# Designing a Nanobody Against an SCP Domain: A Worked Example

The surface covered by this binder is mostly greasy, with a polar rim. Its nonpolar part is built from a helix, neighbouring strands and a loop near the start of the chain; a second helix and another loop add polar groups at the edge. The target is an SCP domain-containing protein, and the binder is a nanobody, which makes contact through three loops, CDR1, CDR2 and CDR3. Every structure and every outcome below was computed, not measured, and the predicted effects on binding may be mistaken.

Target sequence: MNAERGKAGCQALTLNPTLTKAAQAHSEDMAAHQNMSHTGSDGSSPGDRITRAGYTWSSYGENVAYGYGTAEQVMAAWMSSPGHRANILNCGFQEIGVGLAQPGSYWTQDFGTAR

Starting nanobody sequence: EVQLVESGGGLVQAGESLRLSCAASGSTSSIFIMGWYRQPPGKQREGVAAISLFDLTSYAESVKGRFAISKANAKNTVYLQMNSLRPEDTAVYYCKVETSRRDYWGQGTQVTVSS

This is the structural model for those sequences.
Amino acid sequence: MNAERGKAGCQALTLNPTLTKAAQAHSEDMAAHQNMSHTGSDGSSPGDRITRAGYTWSSYGENVAYGYGTAEQVMAAWMSSPGHRANILNCGFQEIGVGLAQPGSYWTQDFGTAR
Amino acid sequence: EVQLVESGGGLVQAGESLRLSCAASGSTSSIFIMGWYRQPPGKQREGVAAISLFDLTSYAESVKGRFAISKANAKNTVYLQMNSLRPEDTAVYYCKVETSRRDYWGQGTQVTVSS
């Protein structure tokens, strides 16, 4: 991930435990309902979930996927998708949380810039 | 189920280095974050460093620039290189892994830094 951002001239993203809490909870929600979506089963947006986890953001982004067995596979898929790649290469983001849940291998990346 | 075996703790003098290892076995394909926590004498357990499947890292402020977390995916092993050790780094160090089902903790390894 940070190698790709370096090629674009962005600073490295830092793993954030608050964003990871939000990302993991969303992965678990998607796996429990077998439904890949940016909208939580309770109607929440990514911004809502990040705020509830305790992250005070000025900006955020989210990538989701399912069915990839490895981090390498899901990264390749996200980098091949213009919308997902735009989040990964957004130099304005500073921090990231990650989640993975079973069954179905539901992945979440939650990107953030703190206020 | 995941089993964790920590090693590398011991008694050292201030300014010296130690390398902790934590080898994971069992159902390791679900691990998405590996990390280190520590509990200083008479204090609460605190986070030290973490690394994700995407090689994203985080560090406690007190250890930035001195400690480095890394992993060997083929061995399902996380390492903590601890340089320039100080007496205040004295603690029981615990390995933690986060999986898609639950978190797992190691038994802890004692690190003692004498002045």

Residues are numbered sequentially along each chain as shown. In the starting model, Phe54 in the binder's CDR2 lay in a pocket formed by the target's Ala71, Val74, Met75, Trp78, Val98 and Trp107. Nearby, binder Leu56 met target Met1, Leu13, Leu15 and Ile96. CDR1 covered the region around target Gln24 and Val98, while CDR3 made only a small contact with target Ala101.

## Step 1: Phe32→Leu and Ser100→Arg

This step paired Phe32→Leu in CDR1 with Ser100→Arg in CDR3. The variant scored far below the starting design, which remained the best design so far. Phe32 had rested against the target's Gln24, Val98 and Gly99, and Ser100 against its Ala101. The model gave no dependable placement for the variant, so its new contacts cannot be read. Arginine is much bulkier than serine and may have crowded the CDR3 contact, but the loss of the aromatic ring at position 32 could matter as well, and the pair cannot be separated.

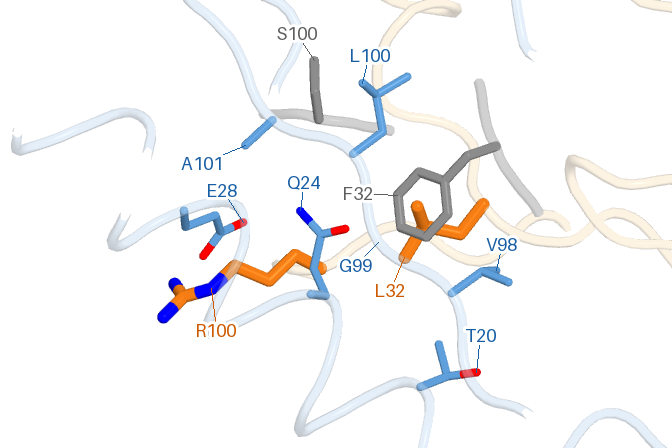
Phe32→Leu and Ser100→Arg, with the old side chains in gray, the new ones in orange and target residues, including Gln24, Val98, Gly99 and Ala101, in blue. Throughout, dashed lines are the polar contacts of just the one model drawn; some don't hold up in repeat predictions, and the text doesn't count them.

## Step 2: Phe54→Gln, Leu56→Val and Ser58→Met

Three CDR2 mutations came together here: Phe54→Gln, Leu56→Val and Ser58→Met. Predicted binding was greatly reduced, and the starting design was kept. Phe54 had filled the pocket around target Met75 and Trp107, Leu56 had met Met1, Leu13, Leu15 and Ile96, and Ser58 had touched Leu15. No reliable arrangement emerged for the variant. Glutamine is polar and lacks an aromatic ring, which probably suits a nonpolar pocket poorly, although this step alone does not show how much each mutation contributed.

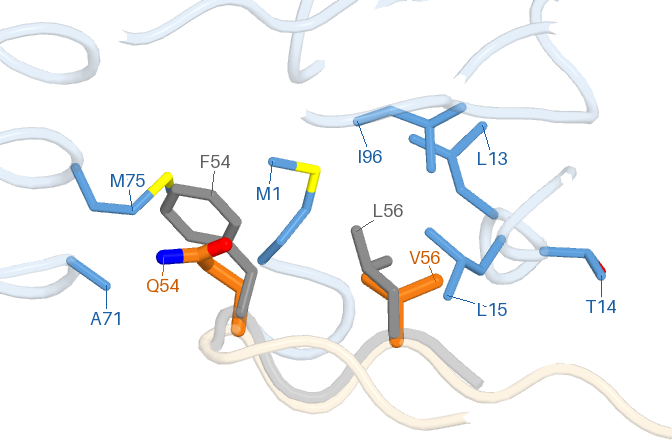
Phe54→Gln and Leu56→Val laid onto the earlier design's pose, near target Leu13, Leu15, Ala71, Met75 and Ile96.

## Step 3: Phe54→Tyr and Leu56→Arg

The next mutations were Phe54→Tyr and Leu56→Arg, both in CDR2. Together they scored far below the best design so far, so neither was carried forward. Tyrosine keeps the aromatic ring of Phe54 but adds a polar hydroxyl, while arginine brings a positive charge to a position that had been surrounded by target Met1, Leu13, Leu15 and Ile96. That charge is a plausible cause of trouble in such nonpolar company. The variant's pose was too uncertain to test the idea or to clear the tyrosine of blame.

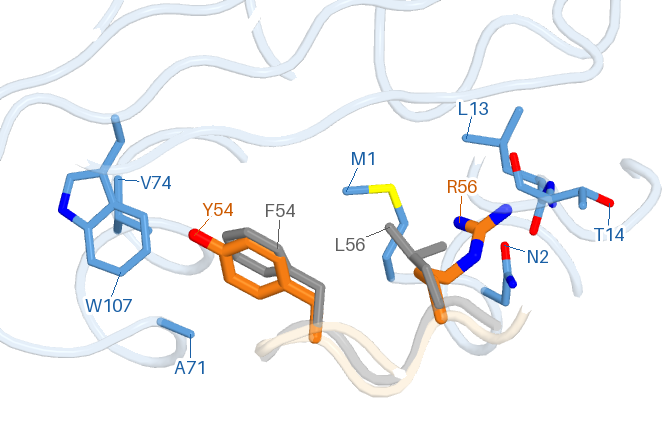
Phe54→Tyr and Leu56→Arg laid onto the earlier design's pose, near target Met1, Leu13, Ala71, Val74 and Trp107.

## Step 4: Phe54→Glu

Phe54→Glu was made alone. Predicted binding was again greatly reduced, and the best design so far did not change. The original phenylalanine had been enclosed by the target's Ala71, Val74, Met75, Trp78, Val98 and Trp107. Glutamate is negatively charged, and burying that charge among nonpolar side chains would be expected to be costly. The model could not settle on a trustworthy pose, which fits this inference without proving it.

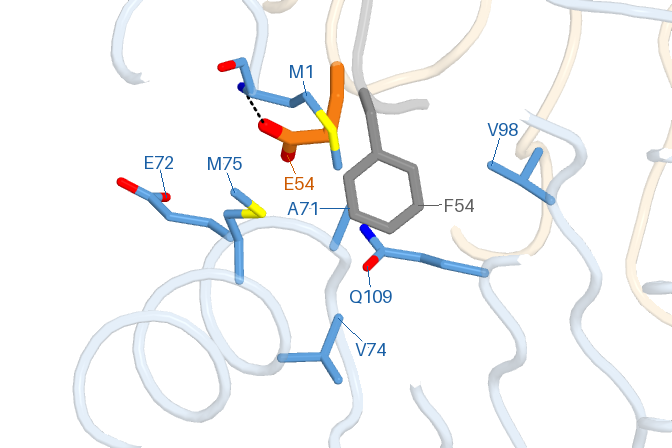
Phe54→Glu, with target residues including Ala71, Val74, Met75 and Val98.

## Step 5: Phe54→Leu and Ser100→Thr

Phe54→Leu in CDR2 was combined with Ser100→Thr in CDR3. The result scored far below the best design so far, and both mutations were dropped. Leucine is nonpolar, like phenylalanine, but it is smaller and has no aromatic ring, so it may have filled the pocket between target Met75, Trp78 and Trp107 less completely. Threonine is slightly larger than the serine that had sat beside target Ala101, and its share of the loss is unknown. The variant's own contacts could not be placed with confidence.

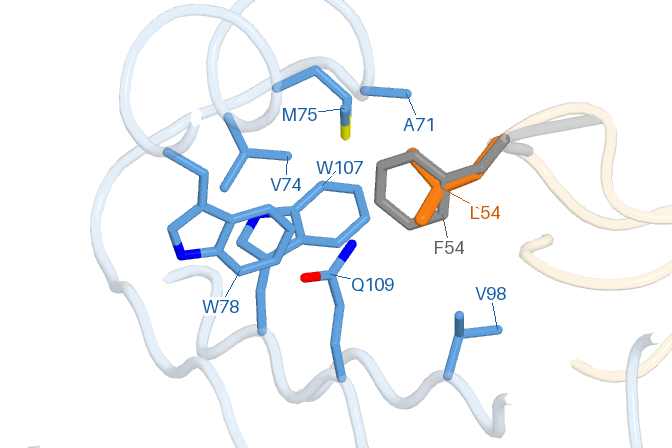
Phe54→Leu, one of this step's two mutations, among target Ala71, Val74, Met75, Trp78, Val98 and Trp107.

## Step 6: Glu98→Arg

Glu98→Arg reversed a charge in CDR3. Predicted binding was essentially unchanged, and the best design so far kept its glutamate. Glu98 had come only lightly near target Thr20; Arg98 was equally light there and also brushed Gln24. Elsewhere, binder Ser100 gained contact with target Leu100, while Phe32 lost Gln24, Ser52 lost Leu15 and Leu53 lost Trp107. Because neither side chain at position 98 made a firm contact, the small net effect seems reasonable.

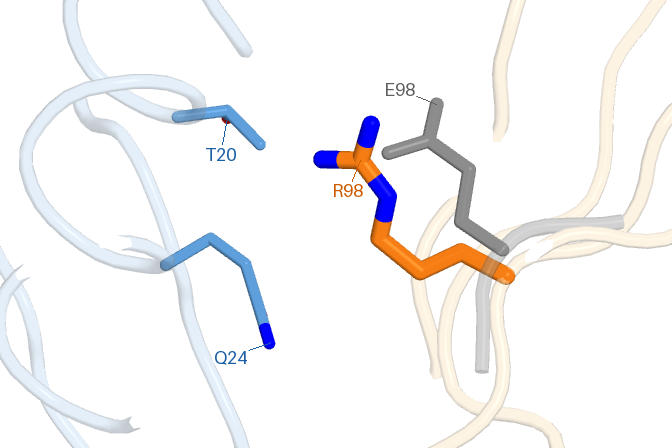
Glu98→Arg, with target Thr20 and Gln24.

## Step 7: Leu53→Ile, Phe54→Val and Ser100→Phe

This step joined Leu53→Ile and Phe54→Val in CDR2 with Ser100→Phe in CDR3. It scored far below the best design so far, which was retained. Leu53 had leaned on target Trp107, beside the pocket occupied by Phe54, and Ser100 had met Ala101. Valine is much smaller than phenylalanine and may have left that pocket partly empty. The large phenylalanine in CDR3 could also have interfered, and with no settled pose the three effects stay entangled.

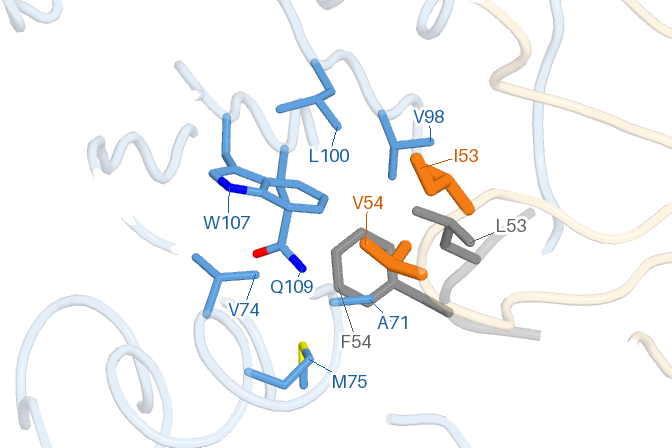
Phe54→Val and Leu53→Ile, near target Ala71, Val74, Met75, Val98 and Trp107.

## Step 8: Phe32→Tyr

Phe32→Tyr changed one CDR1 residue. The variant scored level with the best design so far, so the mutation was not adopted. Phe32 had touched target Gln24, Val98 and Gly99; Tyr32 instead touched Thr20 and Gln24, and the neighbouring binder residue Ile33 lost its contact with target Val98. The tyrosine hydroxyl is compatible with polar Thr20 and Gln24, which may have balanced the nonpolar contacts given up.

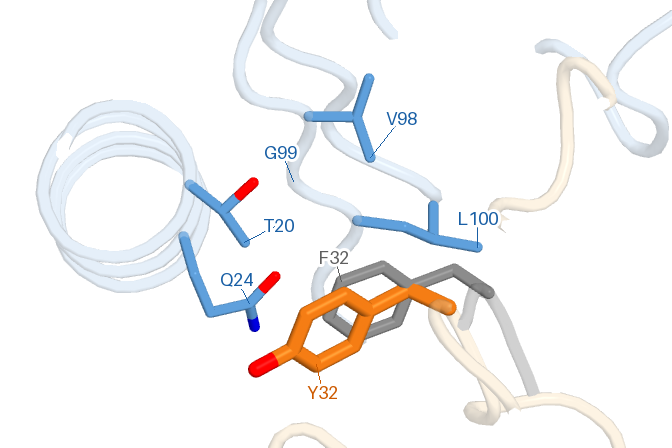
Phe32→Tyr, with target Thr20, Gln24, Val98 and Gly99.

## Step 9: Leu56→Val

Leu56→Val, previously seen in a triple variant, was now made alone. Predicted binding was improved, and this variant became the best design so far. Val56 kept all of leucine's contacts, with target Met1, Leu13, Leu15 and Ile96, and added Thr14. The only listed loss was between binder Phe32 and target Gly99. Valine is smaller but still nonpolar, so it probably fitted this patch more comfortably. The result also indicates that Leu56→Val by itself did not cause the failure in Step 2.

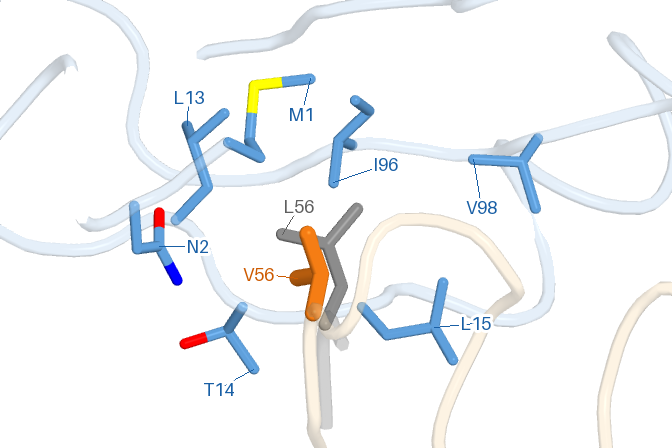
Leu56→Val, with target Met1, Leu13, Thr14, Leu15 and Ile96.

## Step 10: Phe54→Met, Val56→Thr and Ser100→Arg

Starting from the Val56 design, this step introduced Phe54→Met, Val56→Thr and Ser100→Arg. The combination scored far below the best design so far, and Val56 stayed in place. Methionine is nonpolar but not aromatic, and threonine is close to valine in size but carries a polar hydroxyl. That hydroxyl may be unwelcome beside target Leu13, Leu15 and Ile96. Ser100 had made only light contacts, with target Gln24, Glu28, Leu100 and Ala101. Without a dependable pose, no single mutation can be held responsible.

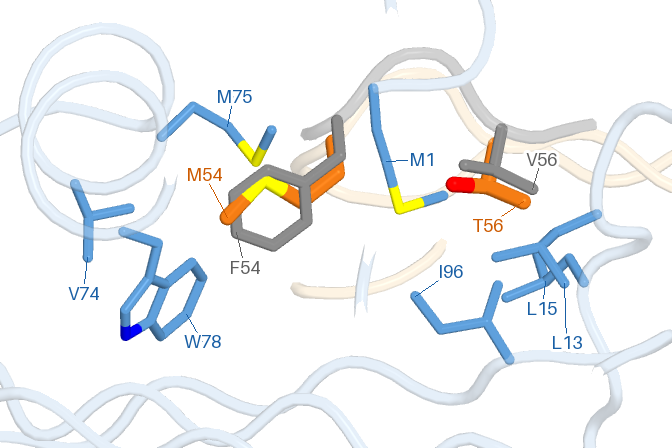
Phe54→Met and Val56→Thr, near target Met1, Leu13, Leu15, Met75, Trp78 and Ile96.

## Step 11: Ser100→Asp

Ser100→Asp was tested by itself. Predicted binding was reduced, plainly though not drastically, and the serine was kept. The contacts looked stronger than before: Asp100 lay against target Ala101, and its side chain formed a hydrogen bond to the backbone of target Gln102. One possible cost was electrostatic, since aspartate added a negative charge to a CDR3 that already held Glu98, in a region that includes the target's Glu28.

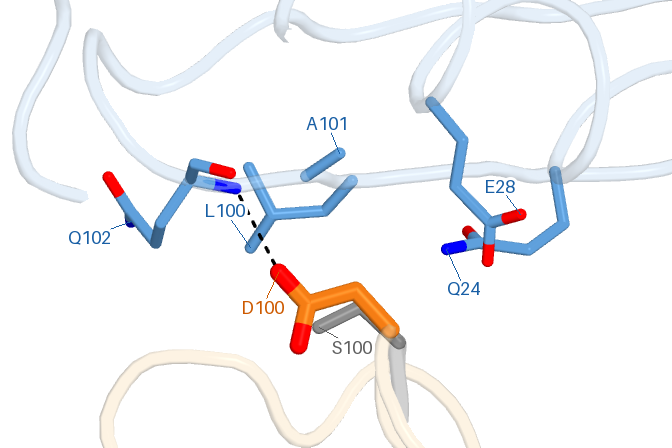
Ser100→Asp, with target Gln24, Glu28, Leu100, Ala101 and Gln102.

## Step 12: Phe54→Pro

Phe54→Pro was also a single mutation. It scored below the best design so far and was rejected. Pro54 held no steady contact with the target, whereas Phe54 had touched six residues. The neighbours shifted: binder Phe32 gained target Gly99 and Trp107 but lost Gln24, and binder Leu53 exchanged Trp107 for Met75. Proline is small and not aromatic, so it probably left the pocket unfilled, and the rearrangement did not make up for that.

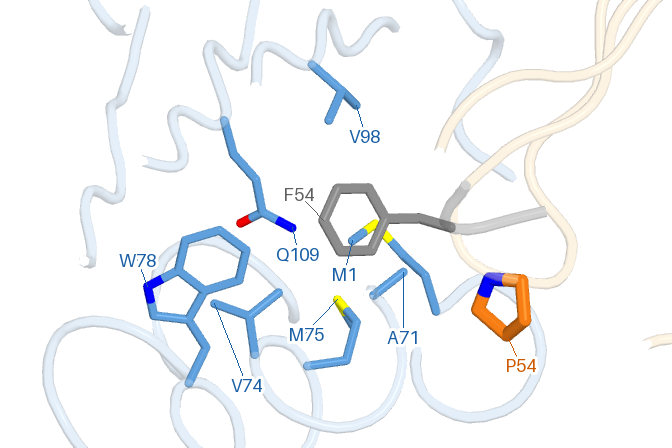
Phe54→Pro, with target Ala71, Val74, Met75, Trp78 and Val98.

## Step 13: Leu53→Glu

Leu53→Glu placed a charge next to Phe54. Predicted binding was greatly reduced, and Leu53 remained. The leucine had rested on target Trp107, a large and mostly nonpolar partner. A negatively charged glutamate would be expected to lose that favourable contact, although the variant's uncertain pose prevents a direct check.

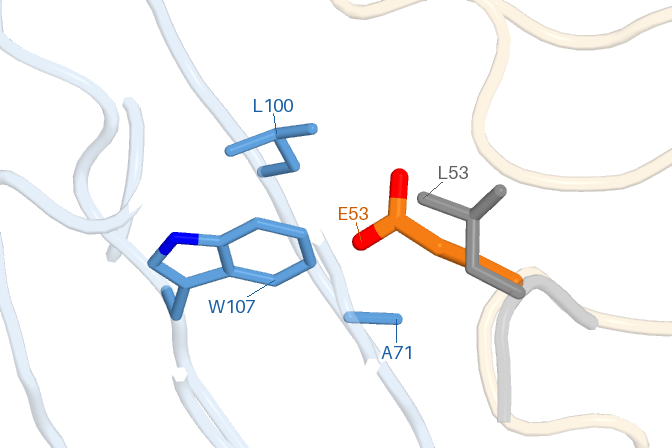
Leu53→Glu laid onto the earlier design's pose, near target Ala71, Leu100 and Trp107.

## Step 14: Phe32→Tyr, Glu98→Arg and Ser100→Asp

Three mutations already seen singly were combined: Phe32→Tyr, Glu98→Arg and Ser100→Asp. Predicted binding was improved, and all three entered the best design so far. Tyr32 contacted target Thr20 and Gln24, where Phe32 had reached only Gln24. Arg98 stayed lightly near Thr20, as Glu98 had. Asp100 again met target Ala101, with its side chain hydrogen-bonded to the backbone of Gln102. Arg98 may have offset the negative charge of Asp100, but the gain belongs to the combination.

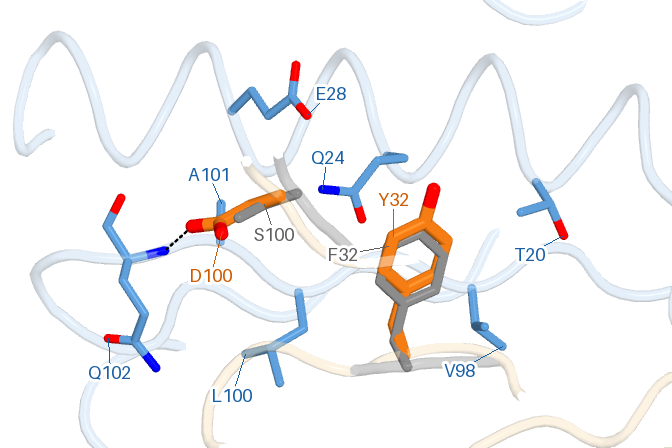
Phe32→Tyr and Ser100→Asp, with target Thr20, Gln24, Glu28, Ala101 and Gln102.

## Step 15: Ser30→His and Ile33→Glu

Two CDR1 mutations followed, Ser30→His and Ile33→Glu. The pair scored above the best design so far and replaced it. Ser30 had only grazed target Leu100 and Gln102; His30, a larger side chain, lay firmly against Gln102. Glu33 kept Ile33's contact with target Leu15 but gave up Thr20 and Val98. Meanwhile, the backbone of binder Ser29 formed a hydrogen bond to target Gln102, and Tyr32 gained Gly99 and Leu100. These additions may outweigh the losses, yet the contacts do not show whether Glu33 itself helped.

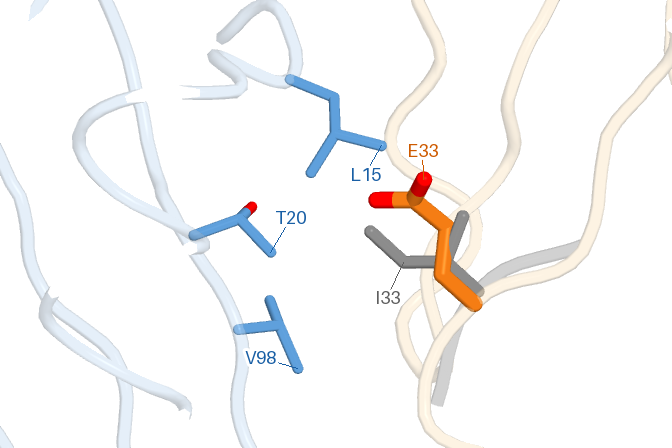
Ile33→Glu, with target Leu15, Thr20 and Val98.

## Step 16: Thr57→Val

Thr57→Val altered a CDR2 residue. Predicted binding was unchanged, and threonine was kept. Thr57 had been joined to target Leu15 by a hydrogen bond between the two backbones, and Val57 preserved it. Since that bond does not use the side chain, the neutral result makes sense.

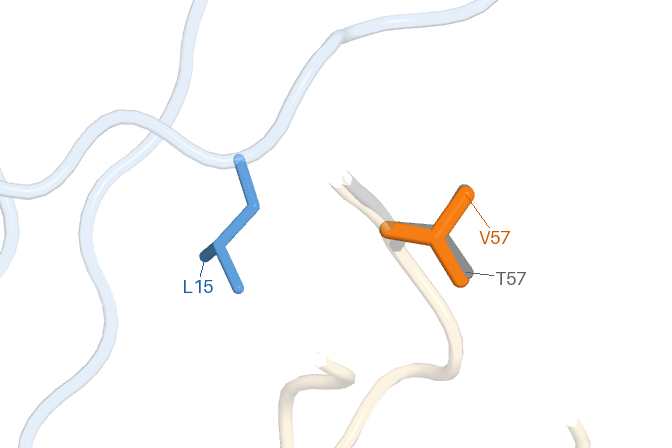
Thr57→Val, with target Leu15.

## The Final Design

The best design overall was the one reached in Step 15. It carried Ser30→His, Phe32→Tyr, Ile33→Glu, Leu56→Val, Glu98→Arg and Ser100→Asp, and it scored far above the starting design, with a confidently predicted interface.

Final nanobody sequence: EVQLVESGGGLVQAGESLRLSCAASGSTSHIYEMGWYRQPPGKQREGVAAISLFDVTSYAESVKGRFAISKANAKNTVYLQMNSLRPEDTAVYYCKVRTDRRDYWGQGTQVTVSS

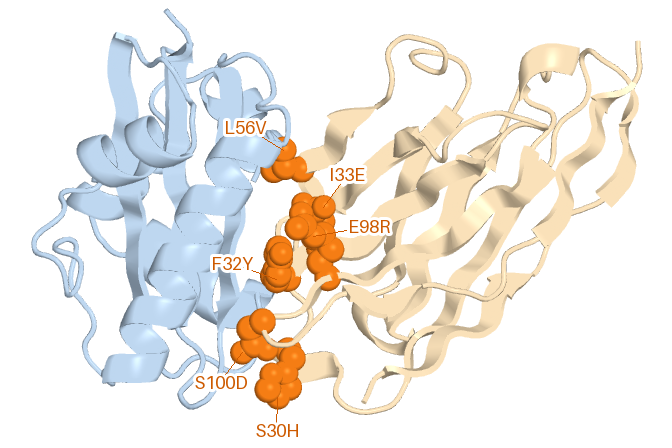
The whole final complex, with the target in pale blue, the binder in pale orange and the side chains that differ from the start as orange spheres.

## What This Target Wants from a Binder

The predictions favored a nonpolar CDR2 at the centre of the interface. Position 54 called for phenylalanine: none of seven replacements was accepted. Only glutamate and proline were tested there alone, so the verdict on the others, tyrosine included, is less certain. Next to it, leucine at 53 suited target Trp107, and a negative charge was strongly disfavored. Position 56 favored compact, nonpolar valine over leucine; arginine and threonine appeared only in failed combinations. At position 57, the backbone bond to target Leu15 appeared to matter more than the side chain.

Around this core, the predictions favored polar groups that still made contact. Tyrosine at 32 was neutral alone but part of a successful trio. Histidine at 30 and glutamate at 33 succeeded as a pair, so their separate worth is unknown. In CDR3, aspartate at 100 was unfavorable alone and acceptable alongside Tyr32 and Arg98, which suggests judging charges in that loop together. Larger residues at 100 occurred only in failed combinations and deserve caution. Overall, the computed results advise keeping the Phe54 pocket filled, keeping charge away from positions 53 and 54, and placing polar side chains toward target Thr20, Gln24 and Gln102.